Editing a nanobody against a Haloglomus protein

The target is a pyridoxamine 5'-phosphate oxidase family protein from Haloglomus, possibly just one domain of it. The site is a surface formed mainly by helices and loops. All structures, and all gains or losses in binding, are computational estimates rather than measurements.

Target sequence: MPDRIGYRMVQDDVLALVREQGHGVLSLASGNRAYGVPISYGYDADGERFVLEFVSTADSKKRAFVADSTEVTLTIQDVQGPDTWRSAIATGTLHPLTEDDVSDRLAALFFSQATDIAKEARWTEFEGFQRDWYELRVTELSGRQATKEPVSR

Starting nanobody: QVQLQESGGGLVQPGGSLRLSCSASGSTSRFYPMGWYRQALGKQRELVANIFDDGRTYYIDSVKGRFTISRDNAKNMVYLQMNSLKPEDTAVYFCNAIQLPRRRGGGFSKYWGQGTQVTVSS

Structure prediction before any mutation:
């Protein structure tokens, strides 16, 4: 009986998936309550961190959950079908970045990798939209995959 | 509908220079940033340079001091001056533009040109 679904990815393949996708679901917690947020990101391998852009309204549920979360996860997936998929999970801690903390390098990196999640929708024309930057300092990053043909490692 | 068109690619000897141009059409919105990416045969597309709407620039280390990005907002053009070209600069070069949302909704939009080939013969 298999222990796990799919096969563990070597780290280079995990990093490739992370760089290719540019979006995922950030899982936040407040006490025993969970909140998942679709998000775009860039991955800074040298700093072992994700750079995240939060776009939200002034009294966003996201802000409350970000303030309460100690440890968060970011789930990244590329699903082509039931027998062809890749997924990665990053675990770590969120820390706010000011605009001064976002260097030209980090901004360029974010925009080079990040994917627009809602291509047909425009969100930021609403009054009260706020854009905040966070880093996810990674403590664990792993991935799994399935393919129609076995992966030789 | 935004469309990007690159030009200026070609064959050049090592140490030579090329100037790439990219015209943007079909947009009434500001771009932030615009830039150049390249894809060598068998490799993933990589960032080369970005230029932000306030004129700030970013370059990857391998091209610093050799490449210069600039923009002409009146003409909706972005340029990449490539000097001291090396064989490892051989790639298809793509123009890229990021449009921040100005309407209802969130996120941003990425636009790509079709690419222009740069070949530096050894």
């Amino acid at each position: 009986m298999p222990d796990r679904i799919g096969y563990r990815m070597v780290q280079d393949d995990v990093l490739a998936l992370v760089r290719e996708q540019g979006h995922g679901v950030l899982s936040l917690a407040s006490g025993n309550r969970a909140y998942g947020v679709p998000i775009s990101y860039g991955y800074d391998a040298d700093g072992e961190r994700f750079v995240l852009e939060f776009v939200s309204t002034a009294d966003s549920k996201k802000r409350a959950f970000v303030a309460d979360s100690t440890e968060v996860t970011l789930t990244i997936q590329d699903v082509q079908g039931p027998d062809t998929w890749r997924s990665a999970i990053a675990t770590g801690t969120l820390h706010p970045l000011t605009e001064d903390d976002v260097s030209d390098r980090l901004a360029a990196l974010f925009f080079s990798q990040a994917t627009d999640i809602a291509k047909e929708a425009r969100w930021t024309e609403f009054e009260g939209f706020q854009r905040d930057w966070y880093e996810l300092r990674v403590t664990e990053l792993s991935g799994r995959q399935a393919t129609k043909e076995p992966v030789s490692r | 509908q935004v469309q990007l068109q690159e030009s200026g690619g070609g064959l050049v000897q090592p140490g030579g220079s090329l100037r790439l141009s990219c015209s943007a059409s079909g947009s009434t919105s500001r771009f932030y940033p615009m830039g150049w990416y390249r894809q060598a045969l068998g490799k993933q597309r990589e960032l080369v340079a970005n230029i932000f709407d306030d004129g700030r620039t970013y370059y990857i280390d391998s091209v610093k001091g050799r490449f210069t990005i600039s923009r002409d907002n009146a003409k909706n053009m972005v340029y990449l001056q490539m000097n001291s070209l090396k064989p490892e600069d051989t790639a298809v070069y793509f123009c890229n533009a990021i449009q921040l949302p100005r309407r209802r909704g969130g996120g941003f939009s990425k636009y790509w040109g079709q690419g222009t080939q740069v070949t530096v013969s050894s």

Residues are numbered sequentially along each chain, not by an antibody scheme. Each step edits the template, meaning the best design so far, and is compared with it.

The first step pairs Y58S in CDR2 with L100N in CDR3, making the nanobody a much poorer predicted binder. In the template, Tyr58 rests against the target's Arg105 and Ala108, and Leu100 against its Phe111. The variant has no reliable docking position, perhaps because both replacements give up nonpolar surface.

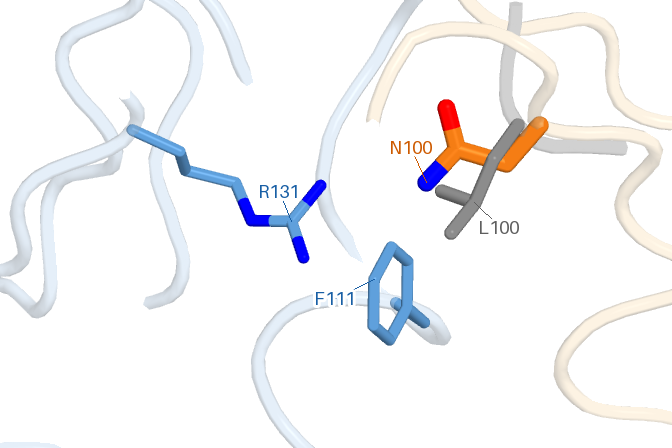
L100N near target Phe111 and Arg131, overlaid on the template pose, with the old side chain gray, the new one orange and the target blue. These views use one predicted model apiece and draw its polar contacts as dashes; the text goes by what most predictions agree on, which may be fewer bonds.

Y58W with G105E in CDR3 gives a large predicted affinity loss. The binder's Gly105 only brushes target Thr124 and Phe129, and no dependable complex emerges after the edits. Tryptophan keeps position 58 aromatic but is bulkier, while glutamate adds charge and restricts the loop; either could be responsible.

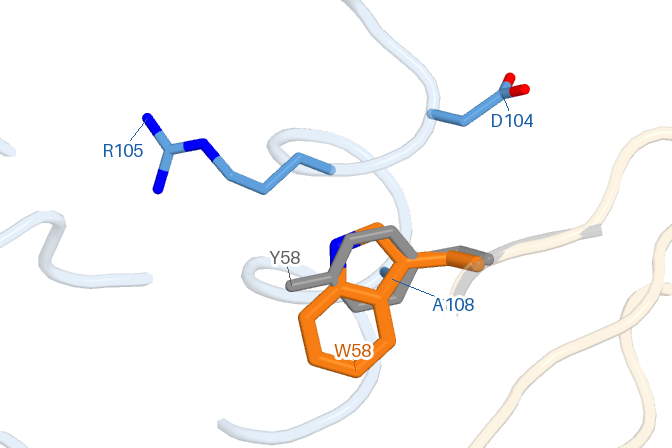
Y58W overlaid on the template pose beside target Asp104, Arg105 and Ala108.

Y58Q with S109R in CDR3 is predicted to impair binding severely. The binder's Ser109 grazes target Asp116, so arginine might seem a natural partner, but the variant cannot be placed with confidence. Glutamine also lacks the flat ring that Tyr58 lays against the target's helix.

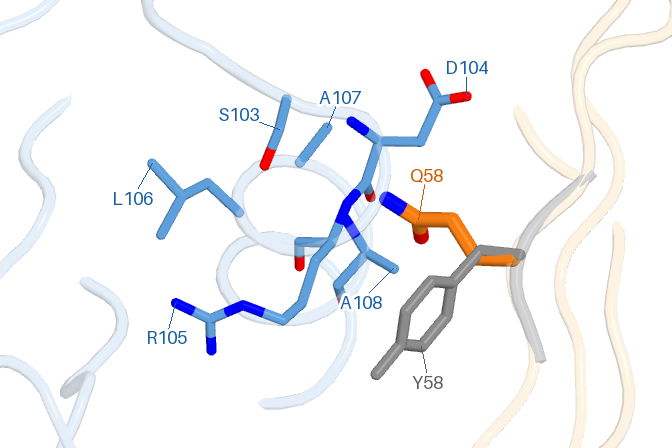
Y58Q overlaid on the template pose along target Ser103 to Ala108.

Y58E with G106E in CDR3 appears, by prediction, to weaken binding greatly. The binder's Gly106 skims target Ala121, Trp123 and Thr124, while the variant's position is uncertain. Added negative charge may suit this acidic target poorly. Every replacement of Tyr58 so far accompanies a loss, though always with a second edit.

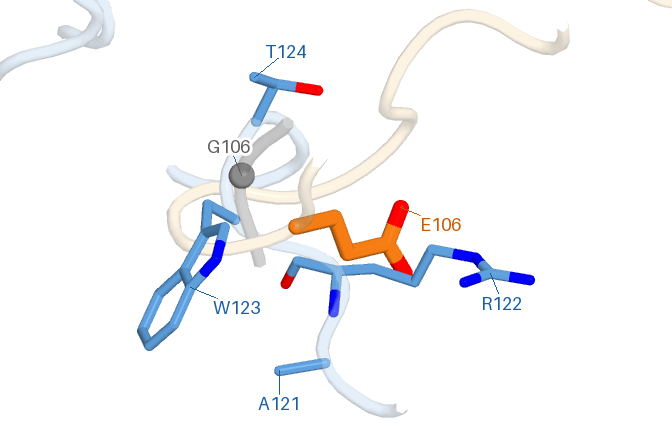
G106E overlaid on the template pose near target Ala121 to Thr124.

With P33V in CDR1 and K110Q in CDR3, the nanobody is expected to bind far worse. Its Pro33 makes only glancing contact with target Phe111, but its Lys110 hydrogen-bonds to the backbone of target Phe111, Ser112 and Ala114. No trustworthy pose remains. A lysine's charged tip suits carbonyls at the end of a helix, and shorter, neutral glutamine may be a weak substitute.

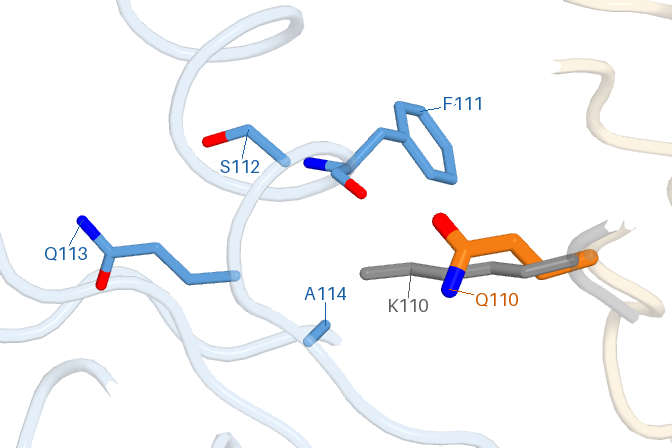
K110Q overlaid on the template pose beside target Phe111 to Ala114.

G105S with K110W makes a much poorer predicted binder than the template, again without a credible pose. Serine is a small addition where Gly105 brushes the target, though it limits backbone freedom. Tryptophan cannot reproduce Lys110's spread of hydrogen bonds, which is a plausible source of the loss.

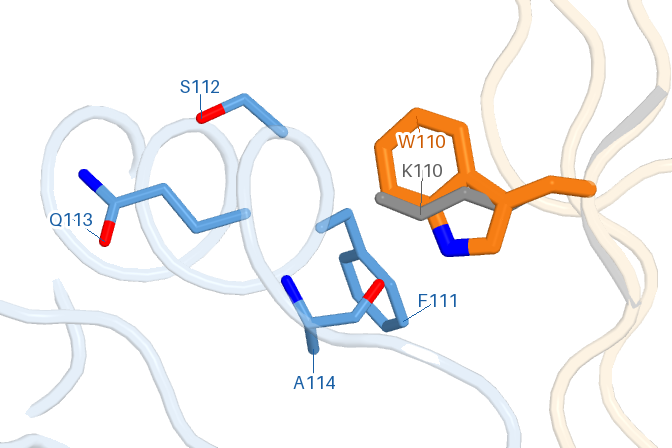
K110W overlaid on the template pose next to target Phe111 to Ala114.

Q99I with G107F, both in CDR3, gives a predicted affinity gain. Binder position 99 has no stable target contact before or after. Gly107 merely grazes target Trp123, whereas Phe107 nestles among target Val55, Ile117, Ala118, Trp123 and Phe129. The ring seems to fill a vacant hydrophobic pocket, though the edits are not tested separately. Nearby, the binder's Leu100 now meets target Arg131, its Gly106 backbone hydrogen-bonds to that arginine, and its Phe108 reaches target Glu53. This variant becomes the template.

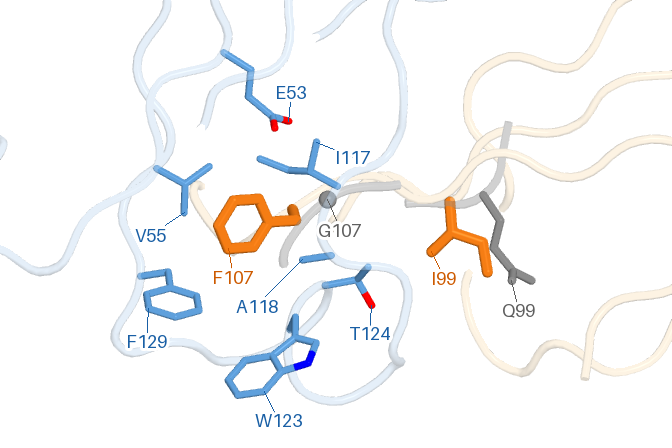
G107F and Q99I, with target residues including Val55, Ile117, Trp123 and Phe129.

R56K in CDR2 with G106Y is predicted to impair binding. The binder's Arg56 forms a salt bridge with target Asp104; lysine still touches that residue but loses the bridge. Tyr106 trades glycine's hydrogen bond to target Arg131 for contact with Ile117. The binder's Pro101 gains target Trp123, but Phe107 loses Ile117 and Phe108 loses Glu53, suggesting that the tyrosine unsettles its neighbors.

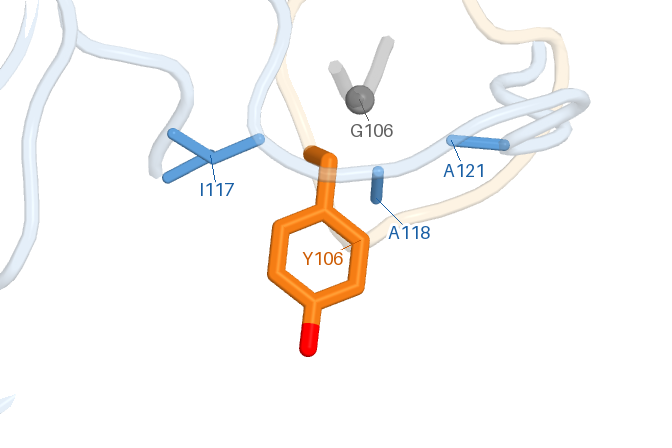
G106Y near target Ile117, Ala118 and Ala121, with the template overlaid on the variant's pose.

F52K in CDR2 with G106F appears to reduce computed affinity sharply. In the template, Phe52 lies against target Asp104 and Ala107, and Gly106 bonds to Arg131. The variant has no well-defined pose. Lysine complements aspartate in charge but lacks the ring's broad face, and phenylalanine may crowd the CDR3 loop.

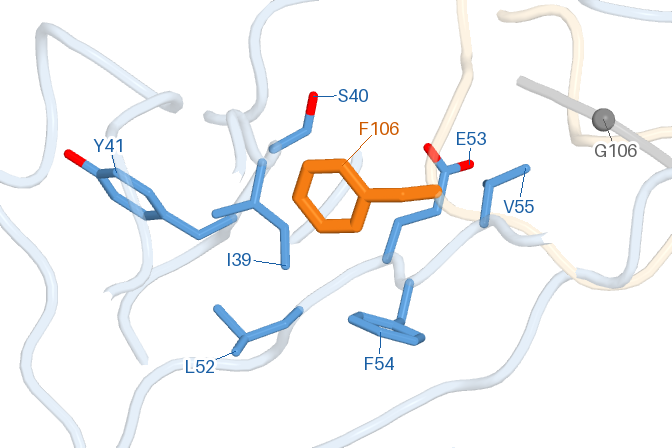
G106F overlaid on the template pose near target Ser40, Glu53 and Val55.

With P33I and S109T in place, the nanobody is expected to bind better. Its Pro33 by now sits against target Phe111, and Ile33 keeps that contact. Ser109 only skims target Asp116, Ala118, Lys119 and Thr124, whereas Thr109 settles against Lys119 and Thr124. Threonine's extra methyl group may tighten the fit, but isoleucine could contribute too. Both edits join the template.

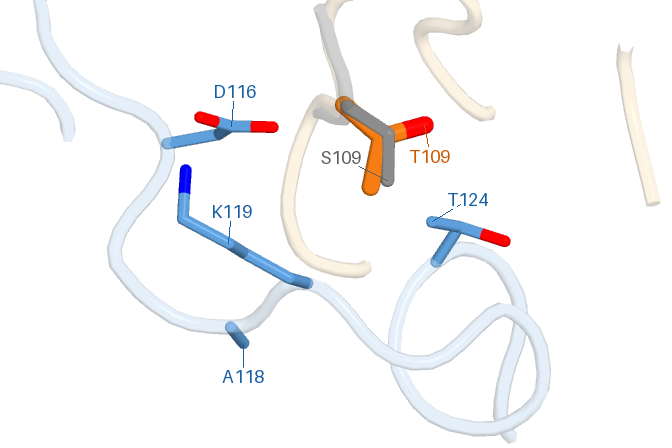
S109T among target Asp116, Ala118, Lys119 and Thr124.

Relative to this template, I33M with K110Y makes a far poorer predicted binder. Ile33 leans on target Phe111, while Lys110 bonds to the backbone of target Phe111 and Ala114 and, through its own backbone, to Asp116. The variant docks unreliably. Methionine is still hydrophobic, so suspicion falls more on losing the lysine's charged tip, as in the earlier edits there.

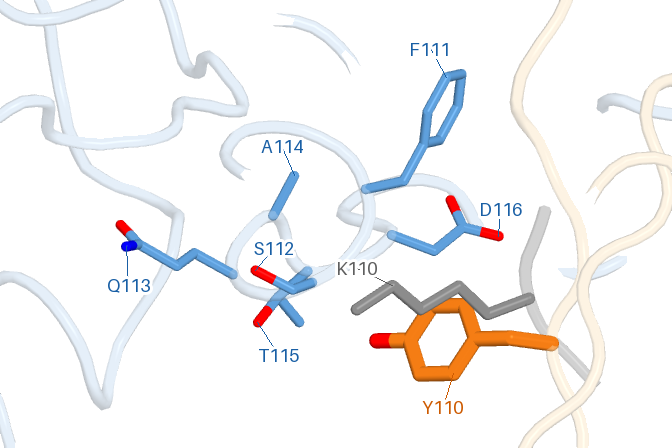
K110Y beside target Phe111 to Asp116.

Y32F in CDR1 with I98T in CDR3 brings a steep predicted affinity loss. Both original side chains press on target Phe111, and the variant yields no convincing complex. One edit removes a hydroxyl; the other makes a hydrophobic residue smaller and more polar. The cluster around Phe111 may be sensitive even to modest changes.

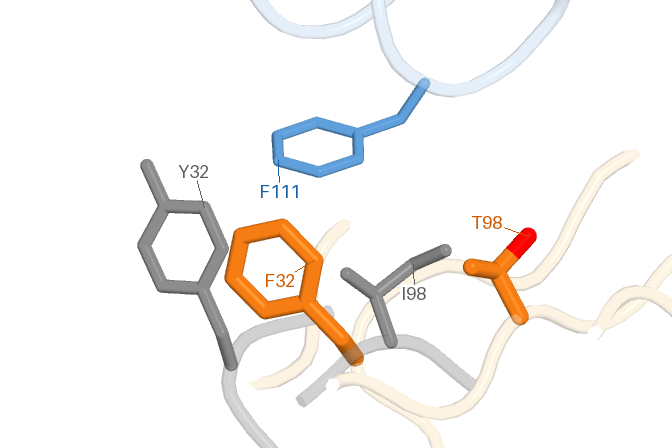
Y32F and I98T around target Phe111.

I33H with G106D is predicted to damage binding heavily, and the variant's placement is unresolved. Histidine puts a polar ring where Ile33 meets target Phe111. Aspartate could in principle pair with target Arg131, but Gly106 reaches that residue through its backbone, perhaps in a shape that other amino acids adopt poorly.

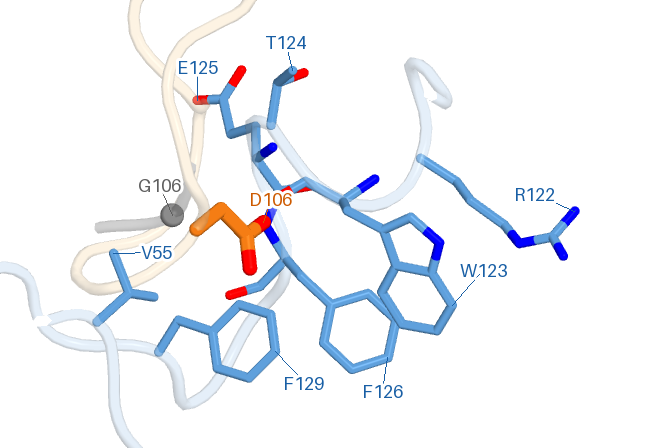
G106D overlaid on the template pose near target Val55, Trp123 and Phe129.

F52Y with F108I in CDR3 appears to lower modelled affinity drastically. The binder's Phe108 is enclosed by target Ser40, Glu53, Phe110, Phe111, Ala114, Thr115 and Asp116. No secure pose is found for the variant. Branched isoleucine probably fills this space poorly, though the hydroxyl added near target Asp104 by Tyr52 may also matter.

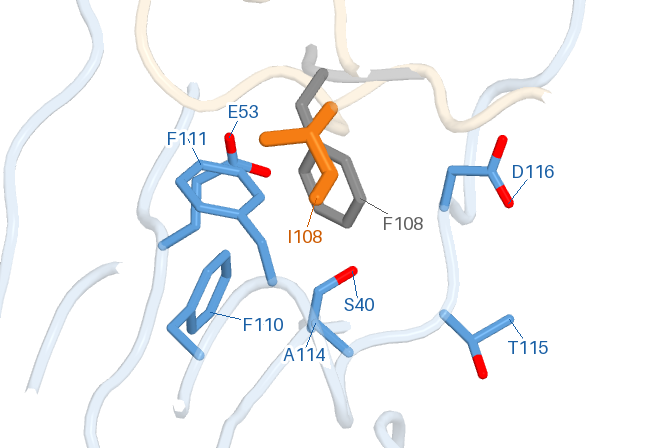
F108I overlaid on the template pose among target Ser40, Glu53, Phe110 and Phe111.

With L100N and F108L, the nanobody is expected to bind much worse. Its Leu100 spans target Phe111 and Arg131, and its Phe108 fills the adjacent hollow. The variant's contacts cannot be read reliably, but polar asparagine and smaller leucine would both thin the nonpolar cover around Phe111.

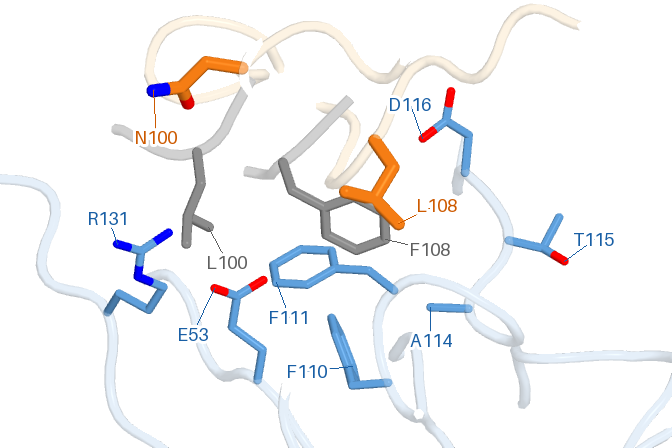
F108L and L100N with target residues including Phe110, Phe111 and Arg131.

F107R with F108L makes a far weaker predicted binder than the template, with no dependable pose. Arginine brings charge to the position that faces target Val55, Ile117 and Trp123, and leucine again removes the ring beside target Phe110. Both pockets probably lose their fit.

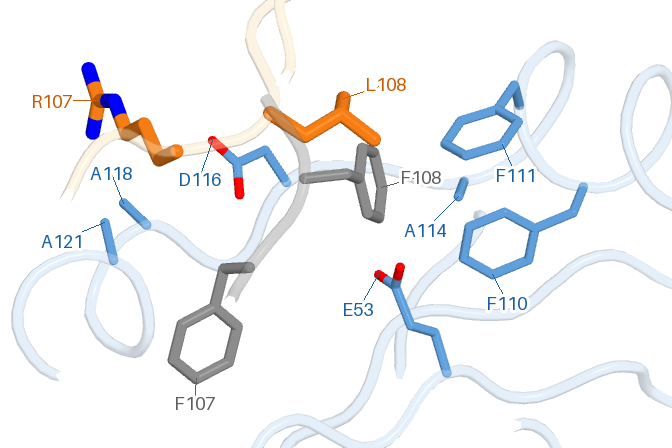
F108L and F107R with target residues including Phe110, Phe111 and Ala118.

G105Y with G106A gives a large predicted affinity loss. Gly105 only brushes the target between Thr124 and Arg131, whereas Tyr105 hydrogen-bonds to the backbone of target Phe126 and touches Glu127. Ala106 meets target Glu53, Val55 and Arg131 but lacks glycine's hydrogen bond. The binder's Leu100 also loses Arg131, while its Lys110 gains a bond to the target's Ser112 backbone. These contacts do not readily explain so large a drop; strain from replacing both glycines is one possibility.

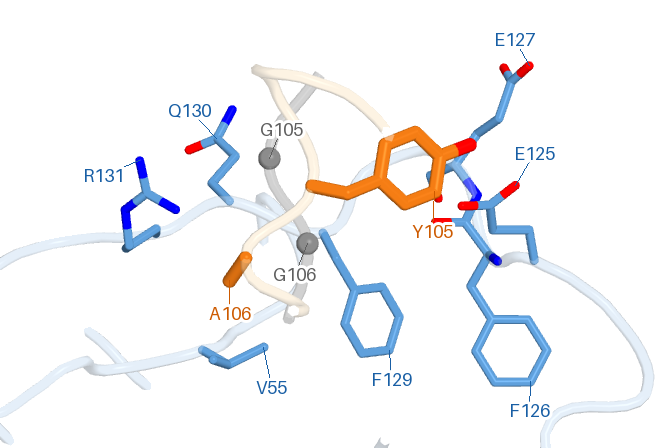
G105Y and G106A with target residues including Val55, Phe126, Glu127 and Arg131.

The best design carries P33I, Q99I, G107F and S109T. Its predicted binding is far better than that of the starting nanobody, with moderate confidence in the modelled interface.

Final nanobody: QVQLQESGGGLVQPGGSLRLSCSASGSTSRFYIMGWYRQALGKQRELVANIFDDGRTYYIDSVKGRFTISRDNAKNMVYLQMNSLKPEDTAVYFCNAIILPRRRGGFFTKYWGQGTQVTVSS

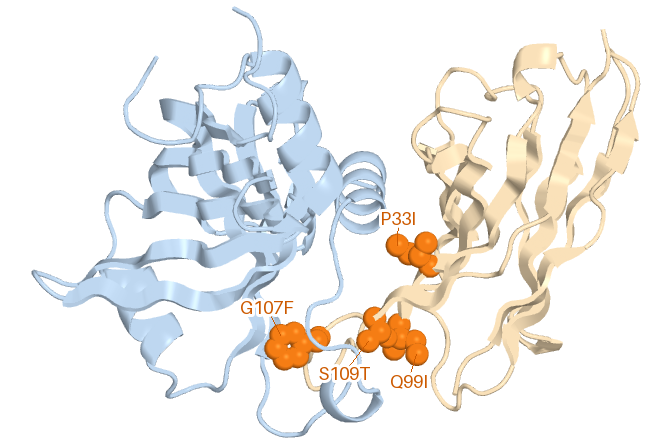
The whole final complex, with the target pale blue, the binder pale orange and the changed side chains as orange spheres.

Because every step pairs edits, the preferences at single positions are inferences. The predictions favor aromatic rings at binder positions 107 and 108, the first among target Val55, Ile117, Trp123 and Phe129, the second beside target Phe110 and Phe111. They favor surrounding Phe111 with the hydrophobic surfaces of the binder's Tyr32, Ile33, Ile98 and Leu100, and fitting a compact threonine at 109 against target Lys119 and Thr124.

They also favor keeping the binder's Lys110 for its bonds to the target backbone, Arg56 for its salt bridge to target Asp104, and Phe52 and Tyr58 along that same helix. The changes to avoid are shrinking or charging the pocket-filling rings, putting polar residues against target Phe111, and replacing the binder's Gly105 or Gly106, even when a larger side chain offers new contacts.